How does an antibody grip a helical surface where charged and oily side chains sit side by side? This site on PatD, the heterocyst frequency control protein of Cyanobacteriota, mixes arginines and acids with leucines and aromatic rings. Covering the nonpolar groups also takes water away from their charged neighbors, and a binder has to accommodate both.

The structures and binding effects described here may be plausible, but all are computed, not measured.

Target sequence: MLPPIHLQRYQKLLTLLEQLQQSATAPNFEGTDLKKDFQKVQQFFQNQVMTLTSEELDPEVAARWQSLQTEIHRSLRLLQTDVMFLQASRQATTSQQRQARLCDRVEQLIGYVKALLEQT

Starting antibody Fv: VH: EVQLVESGGGLVQPGGSLRLSCAASGFTFRYHIMNWVRQAPGKGLEWVGEIFAAFRPGTTHYAESVKGRFTISRDDSKNSLYLQMNSLKTEDTAVYYCARAQFSSVFGGLSSFYLDPWGQGTTVTVSS VL: DIVMTQTPLSLSVTPGQPASISCKSSQSLALPNGRNFLNWVLQKPGQSPQRLIYEGSKRDSGVPDRFSGSGSGTDFTLKISRVEAEDVGVYYCMQELEYFTFGQGTKLEIK

H: and L: mark the binder's heavy and light chains, and residues without a prefix belong to PatD. Numbering is sequential along each chain. Each variant is built on and compared with the reference, the best design so far.

## Variant 1: H:53 and H:110

Looking at A to F at position H:53 and L to A at position H:110, the predicted binding verdict is strongly unfavorable. In the reference, the backbone of H:A53 in CDR-H2 hydrogen-bonds to E71, while H:L110 in CDR-H3 rests against Q42, F45 and R77.

The variant cannot be placed reliably on PatD. The new ring may crowd CDR-H2, or alanine may leave the F45 patch uncovered. Neither change is kept.

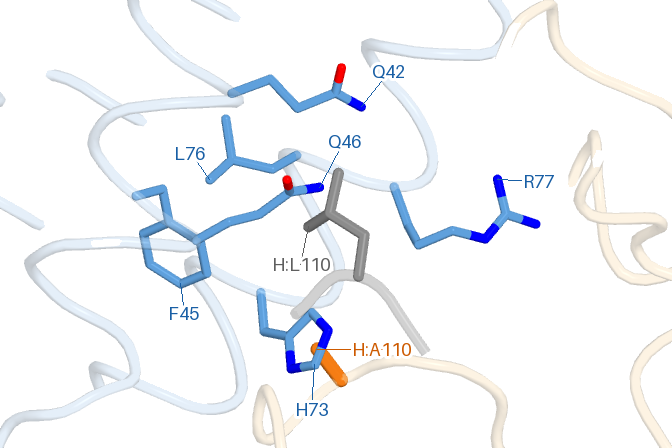
L to A at position H:110 near Q42, F45 and R77, with the variant laid onto the earlier pose, the old side chain gray, the new one orange and target residues blue. Dashes in these pictures mark polar contacts in a single prediction; the text follows the consensus of the predictions, so the two can differ.

## Variant 2: H:113, L:99 and L:100

Carrying F to W at position H:113, Y to F at position L:99 and F to L at position L:100, the binder is predicted to bind far worse than the reference. Both original phenylalanines lie against R74, and L:Y99 meets L78. Reshaping the rings around R74 may spoil their fit, but there is no dependable structure to confirm it. The reference stands.

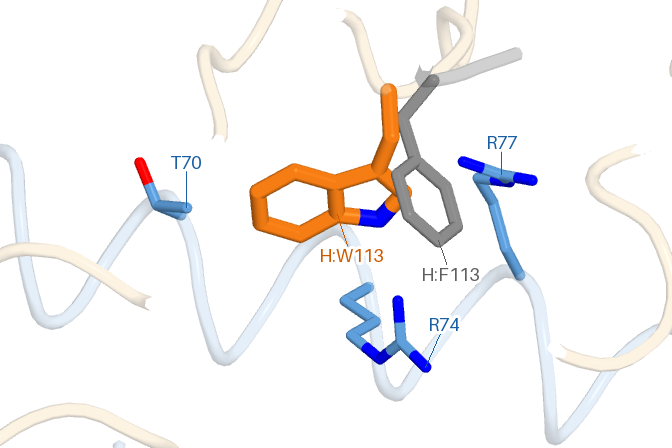
F to W at position H:113, with T70, R74 and R77.

## Variant 3: H:55

Binding-wise, the variant with F to D at position H:55 is predicted to be impaired. This CDR-H2 ring covers L68, G111, Y112 and A115. Aspartate gives these up for a salt bridge to R64, and neighboring H:A54 loses L68 too. The ion pair apparently cannot repay the lost nonpolar contact, so the change is dropped.

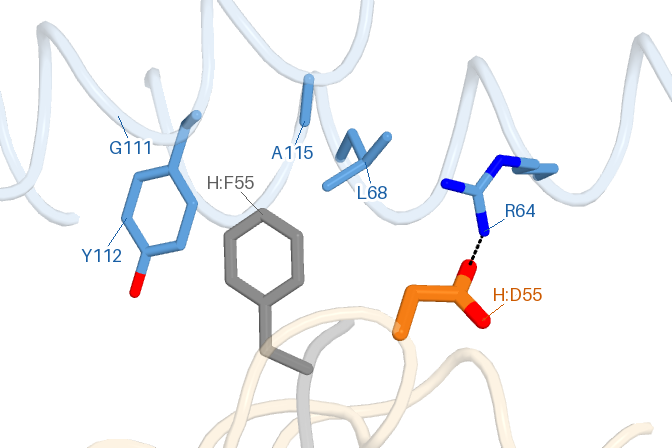
F to D at position H:55, with R64, L68, Y112 and A115.

## Variant 4: H:59

For T to V at position H:59, the computed verdict is strongly unfavorable. Threonine only grazes Q108 and Y112, and the variant yields no trustworthy pose. Valine swaps a hydroxyl for a methyl, so a polar group may matter here, though such faint contacts do not explain so large a loss. Threonine stays.

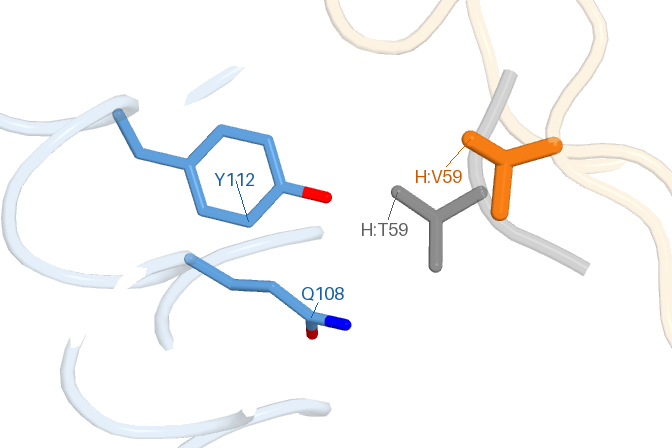
T to V at position H:59, with Q108 and Y112.

## Variant 5: H:113 and L:27

With F to Y at position H:113 and Q to M at position L:27, predicted binding is about level with the reference. Tyrosine lies against R74 as phenylalanine does, and methionine takes over glutamine's contact with F85. Similar shapes seem to do the same jobs, and neither change is adopted.

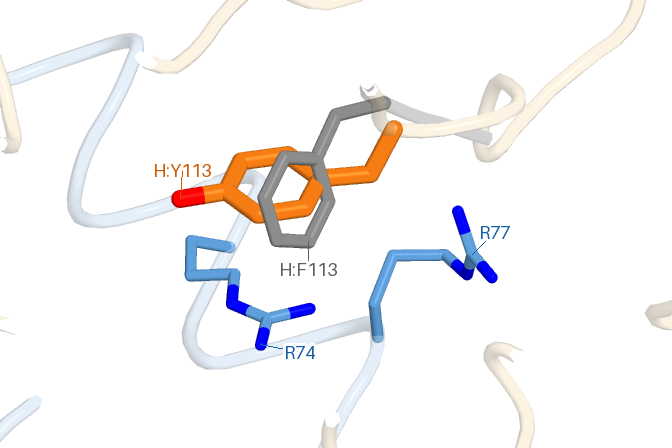
F to Y at position H:113, with R74 and R77.

## Variant 6: H:55

In modelled binding, the variant with F to L at position H:55 is improved. Leucine retains L68 and Y112 while letting go of G111 and A115, and H:Y31 gains contact with R64. Set beside the aspartate result, this suggests that the patch suits a nonpolar side chain but does not need a ring. This variant becomes the reference.

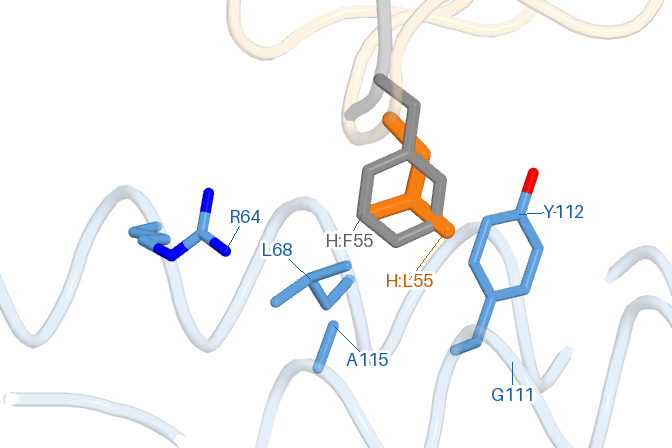
F to L at position H:55, with L68, G111, Y112 and A115.

## Variant 7: H:103

Looking at F to Y at position H:103, the predicted verdict is neutral. The CDR-H3 phenylalanine touches T70 and H73, whereas tyrosine keeps only T70. Elsewhere, L:L31 picks up M84 and H:L110 loses L76. The added hydroxyl finds no evident partner, and phenylalanine remains.

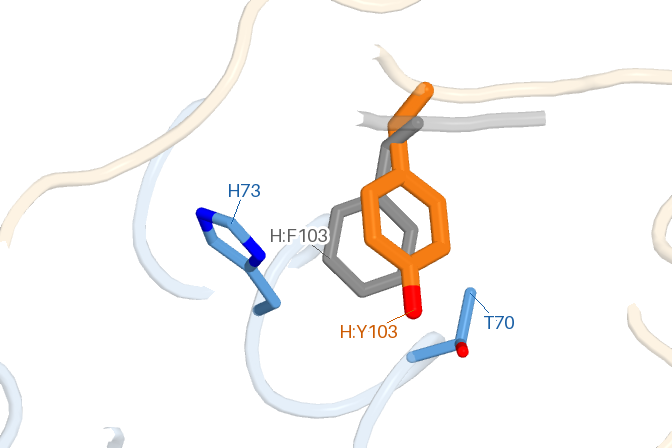
F to Y at position H:103, with T70 and H73.

## Variant 8: H:33 and H:54

Carrying I to V at position H:33 and A to D at position H:54, the binder is expected to bind far worse than the reference. H:I33 in CDR-H1 leans on E71 and R74. H:A54 sits against S67 and L68, with its backbone hydrogen-bonded to E71.

No reliable complex emerges. Aspartate might repel E71, and the shorter valine might leave a gap, but their effects cannot be separated. Both are discarded.

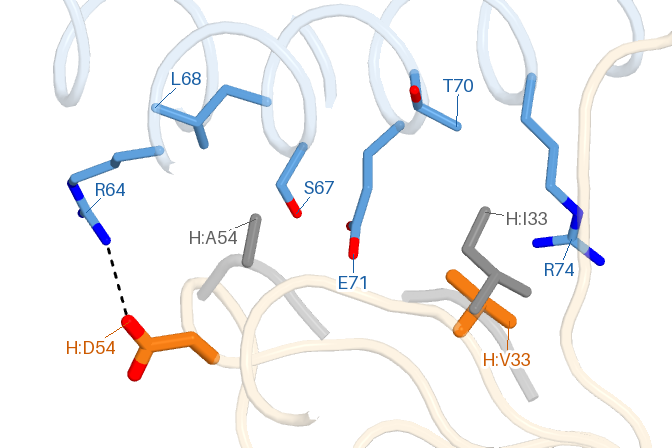
A to D at position H:54 and I to V at position H:33, with S67, L68, E71 and R74.

## Variant 9: H:52, H:109 and L:31

Binding-wise, the variant with F to N at position H:52, G to S at position H:109 and L to N at position L:31 is predicted to be impaired. H:F52 spans E71 and R74; asparagine keeps E71 and hydrogen-bonds to Y112, but leaves R74, as does H:I33. Serine at H:109 stays as peripheral as glycine, and L:31 loses its hold on Q80.

A new salt bridge from L:E96 to R77 does not rescue the combination, perhaps because too much packing is lost. The reference holds.

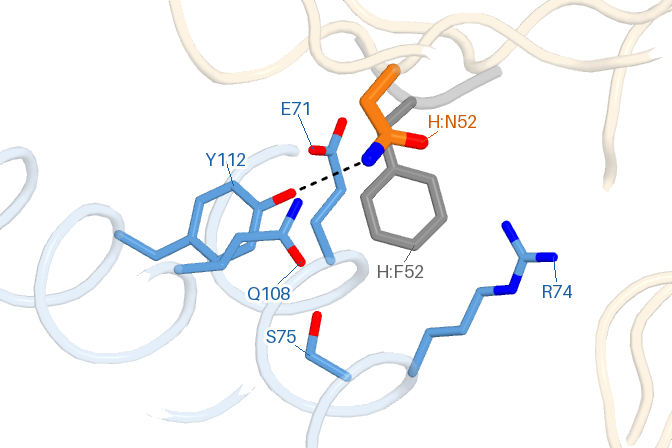
F to N at position H:52, with E71, R74 and Y112.

## Variant 10: H:52 and L:99

For F to Y at position H:52 with Y to N at position L:99, the computed verdict is neutral. H:Y52 keeps a ring against E71 and now meets R74 through a hydrogen bond. Asparagine at L:99 gives up both L78 and a hydrogen bond to R105, while L:L31 and L:P32 reach M84. Gains and losses may cancel, and neither change goes forward.

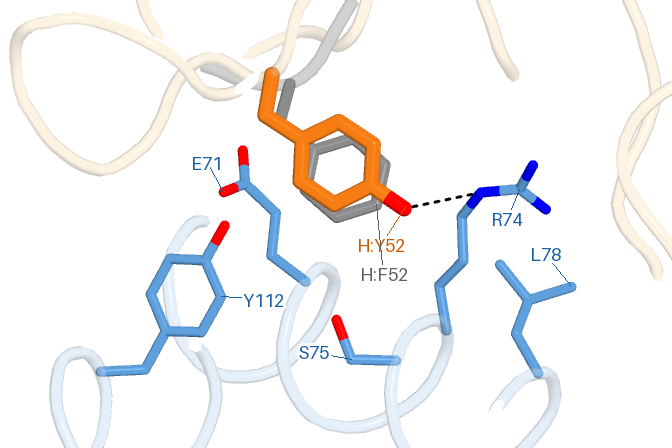
F to Y at position H:52, with E71, R74 and Y112.

## Variant 11: H:52

With F to E at position H:52, the binder falls far below the reference in predicted binding. Glutamate forms a salt bridge with R74 and hydrogen bonds to Q108 and Y112. Yet it also removes the ring lying across E71 and R74 and puts a negative charge beside E71. Repulsion and lost packing probably outweigh the new bonds, a reminder to check an arginine's neighbors before offering it an acid. Phenylalanine stays.

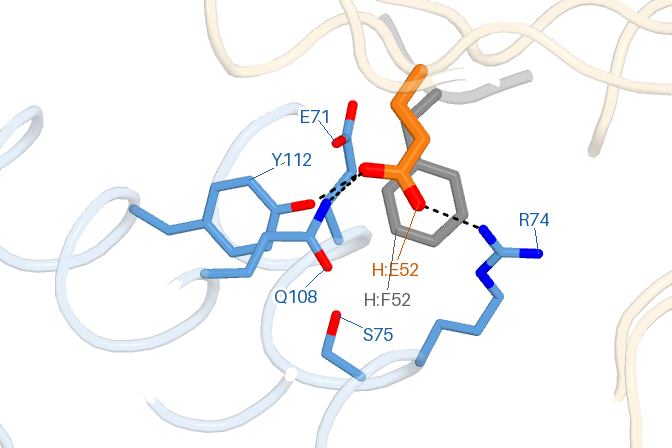
F to E at position H:52, with E71, R74, Q108 and Y112.

## Variant 12: H:59, L:37 and L:97

In modelled binding, the variant with T to Q at position H:59, F to D at position L:37 and L to Q at position L:97 is impaired. H:Q59 extends threonine's hydrogen bonding from Q108 to Y112 as well, and L:D37 replaces ring contact with R77 by a salt bridge.

In CDR-L3, L:Q97 holds T81 but loses leucine's contacts with M84 and F85 and its backbone bond to R77. Trading nonpolar contact for polar bonds may be the cost, though no single change can be blamed. None is kept.

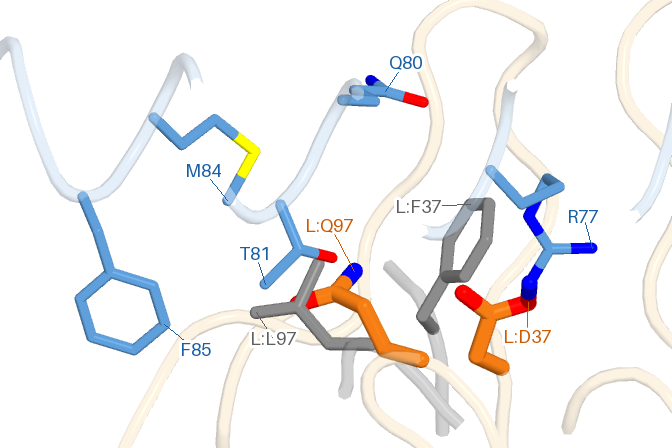
L to Q at position L:97 and F to D at position L:37, with R77, T81, M84 and F85.

## Variant 13: L:97

Looking at L to E at position L:97, the predicted verdict is strongly unfavorable. Glutamate still reaches T81 and F85, but the M84 contact and this residue's backbone bond to R77 disappear. The likely penalty is holding a charge, partly stripped of water, against a nonpolar patch. Leucine remains.

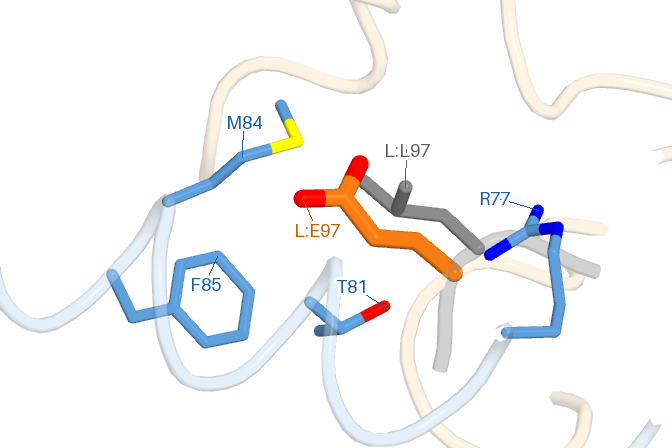
L to E at position L:97, with R77, T81, M84 and F85.

## Variant 14: H:31 and L:98

Carrying Y to N at position H:31 and E to Y at position L:98, the binder is predicted to bind better than the reference. L:E98 makes salt bridges to the target's R98 and R101 but sits close to the like-charged D82. Tyrosine gives up those bridges, keeps T81 and F85, adds L78, and hydrogen-bonds to D82 and R105. Its neighbor L:L97 slips off M84 and F85.

H:N31 retains S67 but sheds A63 and R64. Turning repulsion at D82 into a hydrogen bond is a plausible source of the gain, although neither change is tested alone. Both enter the new reference.

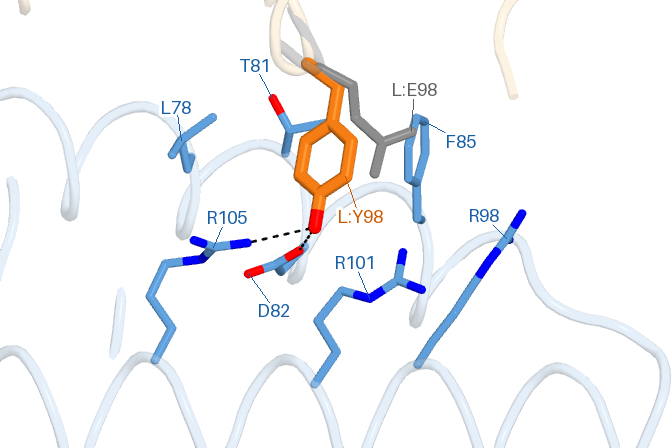
E to Y at position L:98, with L78, D82, F85, R101 and R105.

## Variant 15: L:99 and L:100

Binding-wise, the variant with Y to G at position L:99 and F to H at position L:100 is predicted to be severely impaired. Glycine loses tyrosine's contact with L78 and its bond to R105, and histidine only brushes R74, where phenylalanine sits firmly. Backbone bonds from H:S111 to H73 and from L:E96 to R77 also vanish.

Variant 10 tolerates losing the L:99 ring, so the trouble may lie in glycine's flexibility or in uncovering R74. The reference is unchanged.

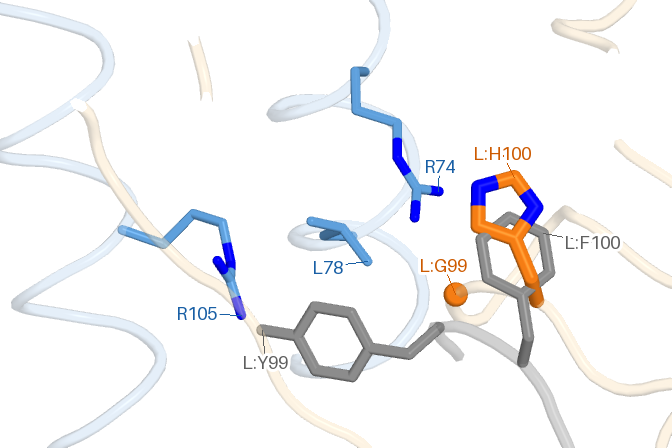
Y to G at position L:99 and F to H at position L:100, with R74, L78 and R105.

## Variant 16: H:108, H:109 and H:110

For G to D at position H:108, G to L at position H:109 and L to D at position H:110, the computed verdict is favorable. In the reference, the glycines contribute little contact, while H:L110 lies against F45, H73, L76 and R77. Now H:L109 covers Q42, F45 and M50, and its backbone hydrogen-bonds to Q46, H73 and R77. Both aspartates merely skim the target.

H:F103 also gains H73, R74 and R77, although H:S111 loses its backbone bond to H73 and L:E96 its bond to R77. The loop seems to resettle with its leucine anchor one position earlier, which could explain why H:L110 is dispensable here. All three changes are carried forward.

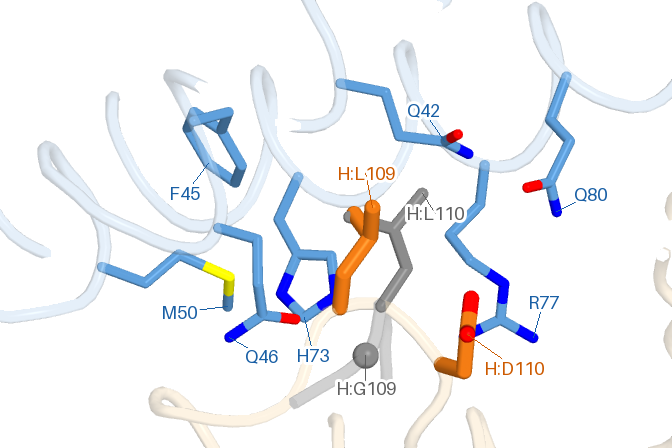
G to L at position H:109 and L to D at position H:110, with F45, Q46, M50, H73 and R77.

## Variant 17: H:59

With T to S at position H:59, predicted binding is essentially unchanged from the reference. Threonine here hydrogen-bonds to Y112, which serine only lightly touches, so that bond seems inessential. Unlike valine, serine preserves a hydroxyl, consistent with a preference for polarity. Threonine is retained.

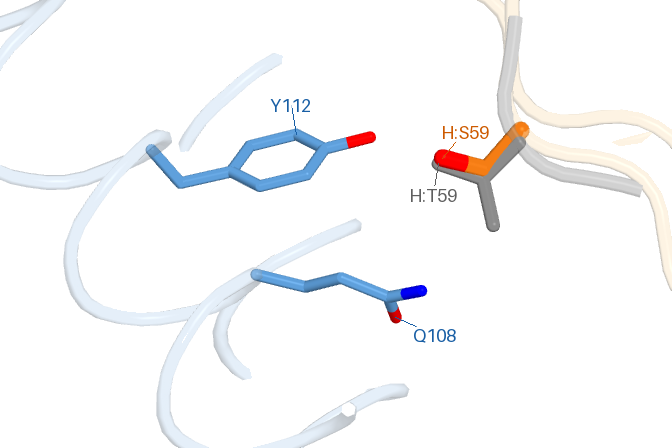
T to S at position H:59, with Q108 and Y112.

## The resulting design

The best design is variant 16, with a confidently modelled interface and predicted binding far better than the start. It carries H:N31, H:L55, H:D108, H:L109, H:D110 and L:Y98.

Final sequence: VH: EVQLVESGGGLVQPGGSLRLSCAASGFTFRNHIMNWVRQAPGKGLEWVGEIFAALRPGTTHYAESVKGRFTISRDDSKNSLYLQMNSLKTEDTAVYYCARAQFSSVFDLDSSFYLDPWGQGTTVTVSS VL: DIVMTQTPLSLSVTPGQPASISCKSSQSLALPNGRNFLNWVLQKPGQSPQRLIYEGSKRDSGVPDRFSGSGSGTDFTLKISRVEAEDVGVYYCMQELYYFTFGQGTKLEIK

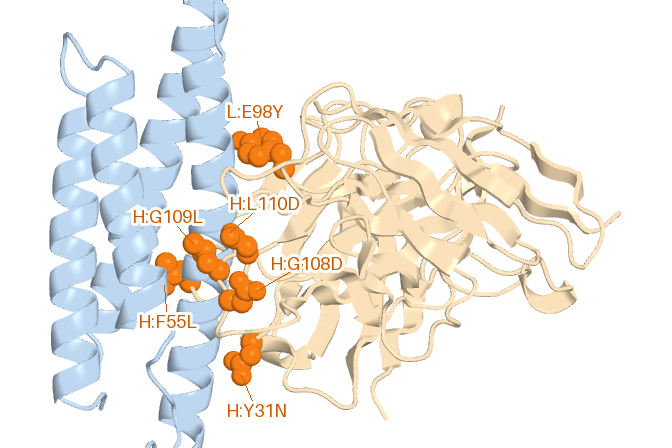
The whole final complex, with PatD pale blue, the binder pale orange and side chains that differ from the start as orange spheres.

## What PatD wants from a binder

At the center, the predictions favor surrounding R74 with aromatic rings at H:52, H:103, H:113 and L:100, supported by H:I33 and a salt bridge from H:E50. Small residues at H:53 and H:54 offer their backbone to E71, while R77 meets L:F37, L:E96 and the CDR-H3 backbone.

Around that core, they favor leucine at H:55 for L68 and Y112, a CDR-H3 leucine for F45 (at H:109 in the best loop), and leucine at L:97 beside T81. Tyrosine at L:98 appears to suit the mixed surface around D82, and H:59 fares best with a small hydroxyl side chain.

The predictions argue against acids at H:52, H:55 and L:97, valine at H:59, and stripping the rings from around R74. Despite this site's many arginines, a new salt bridge is generally a poor predicted trade for well-placed nonpolar contact.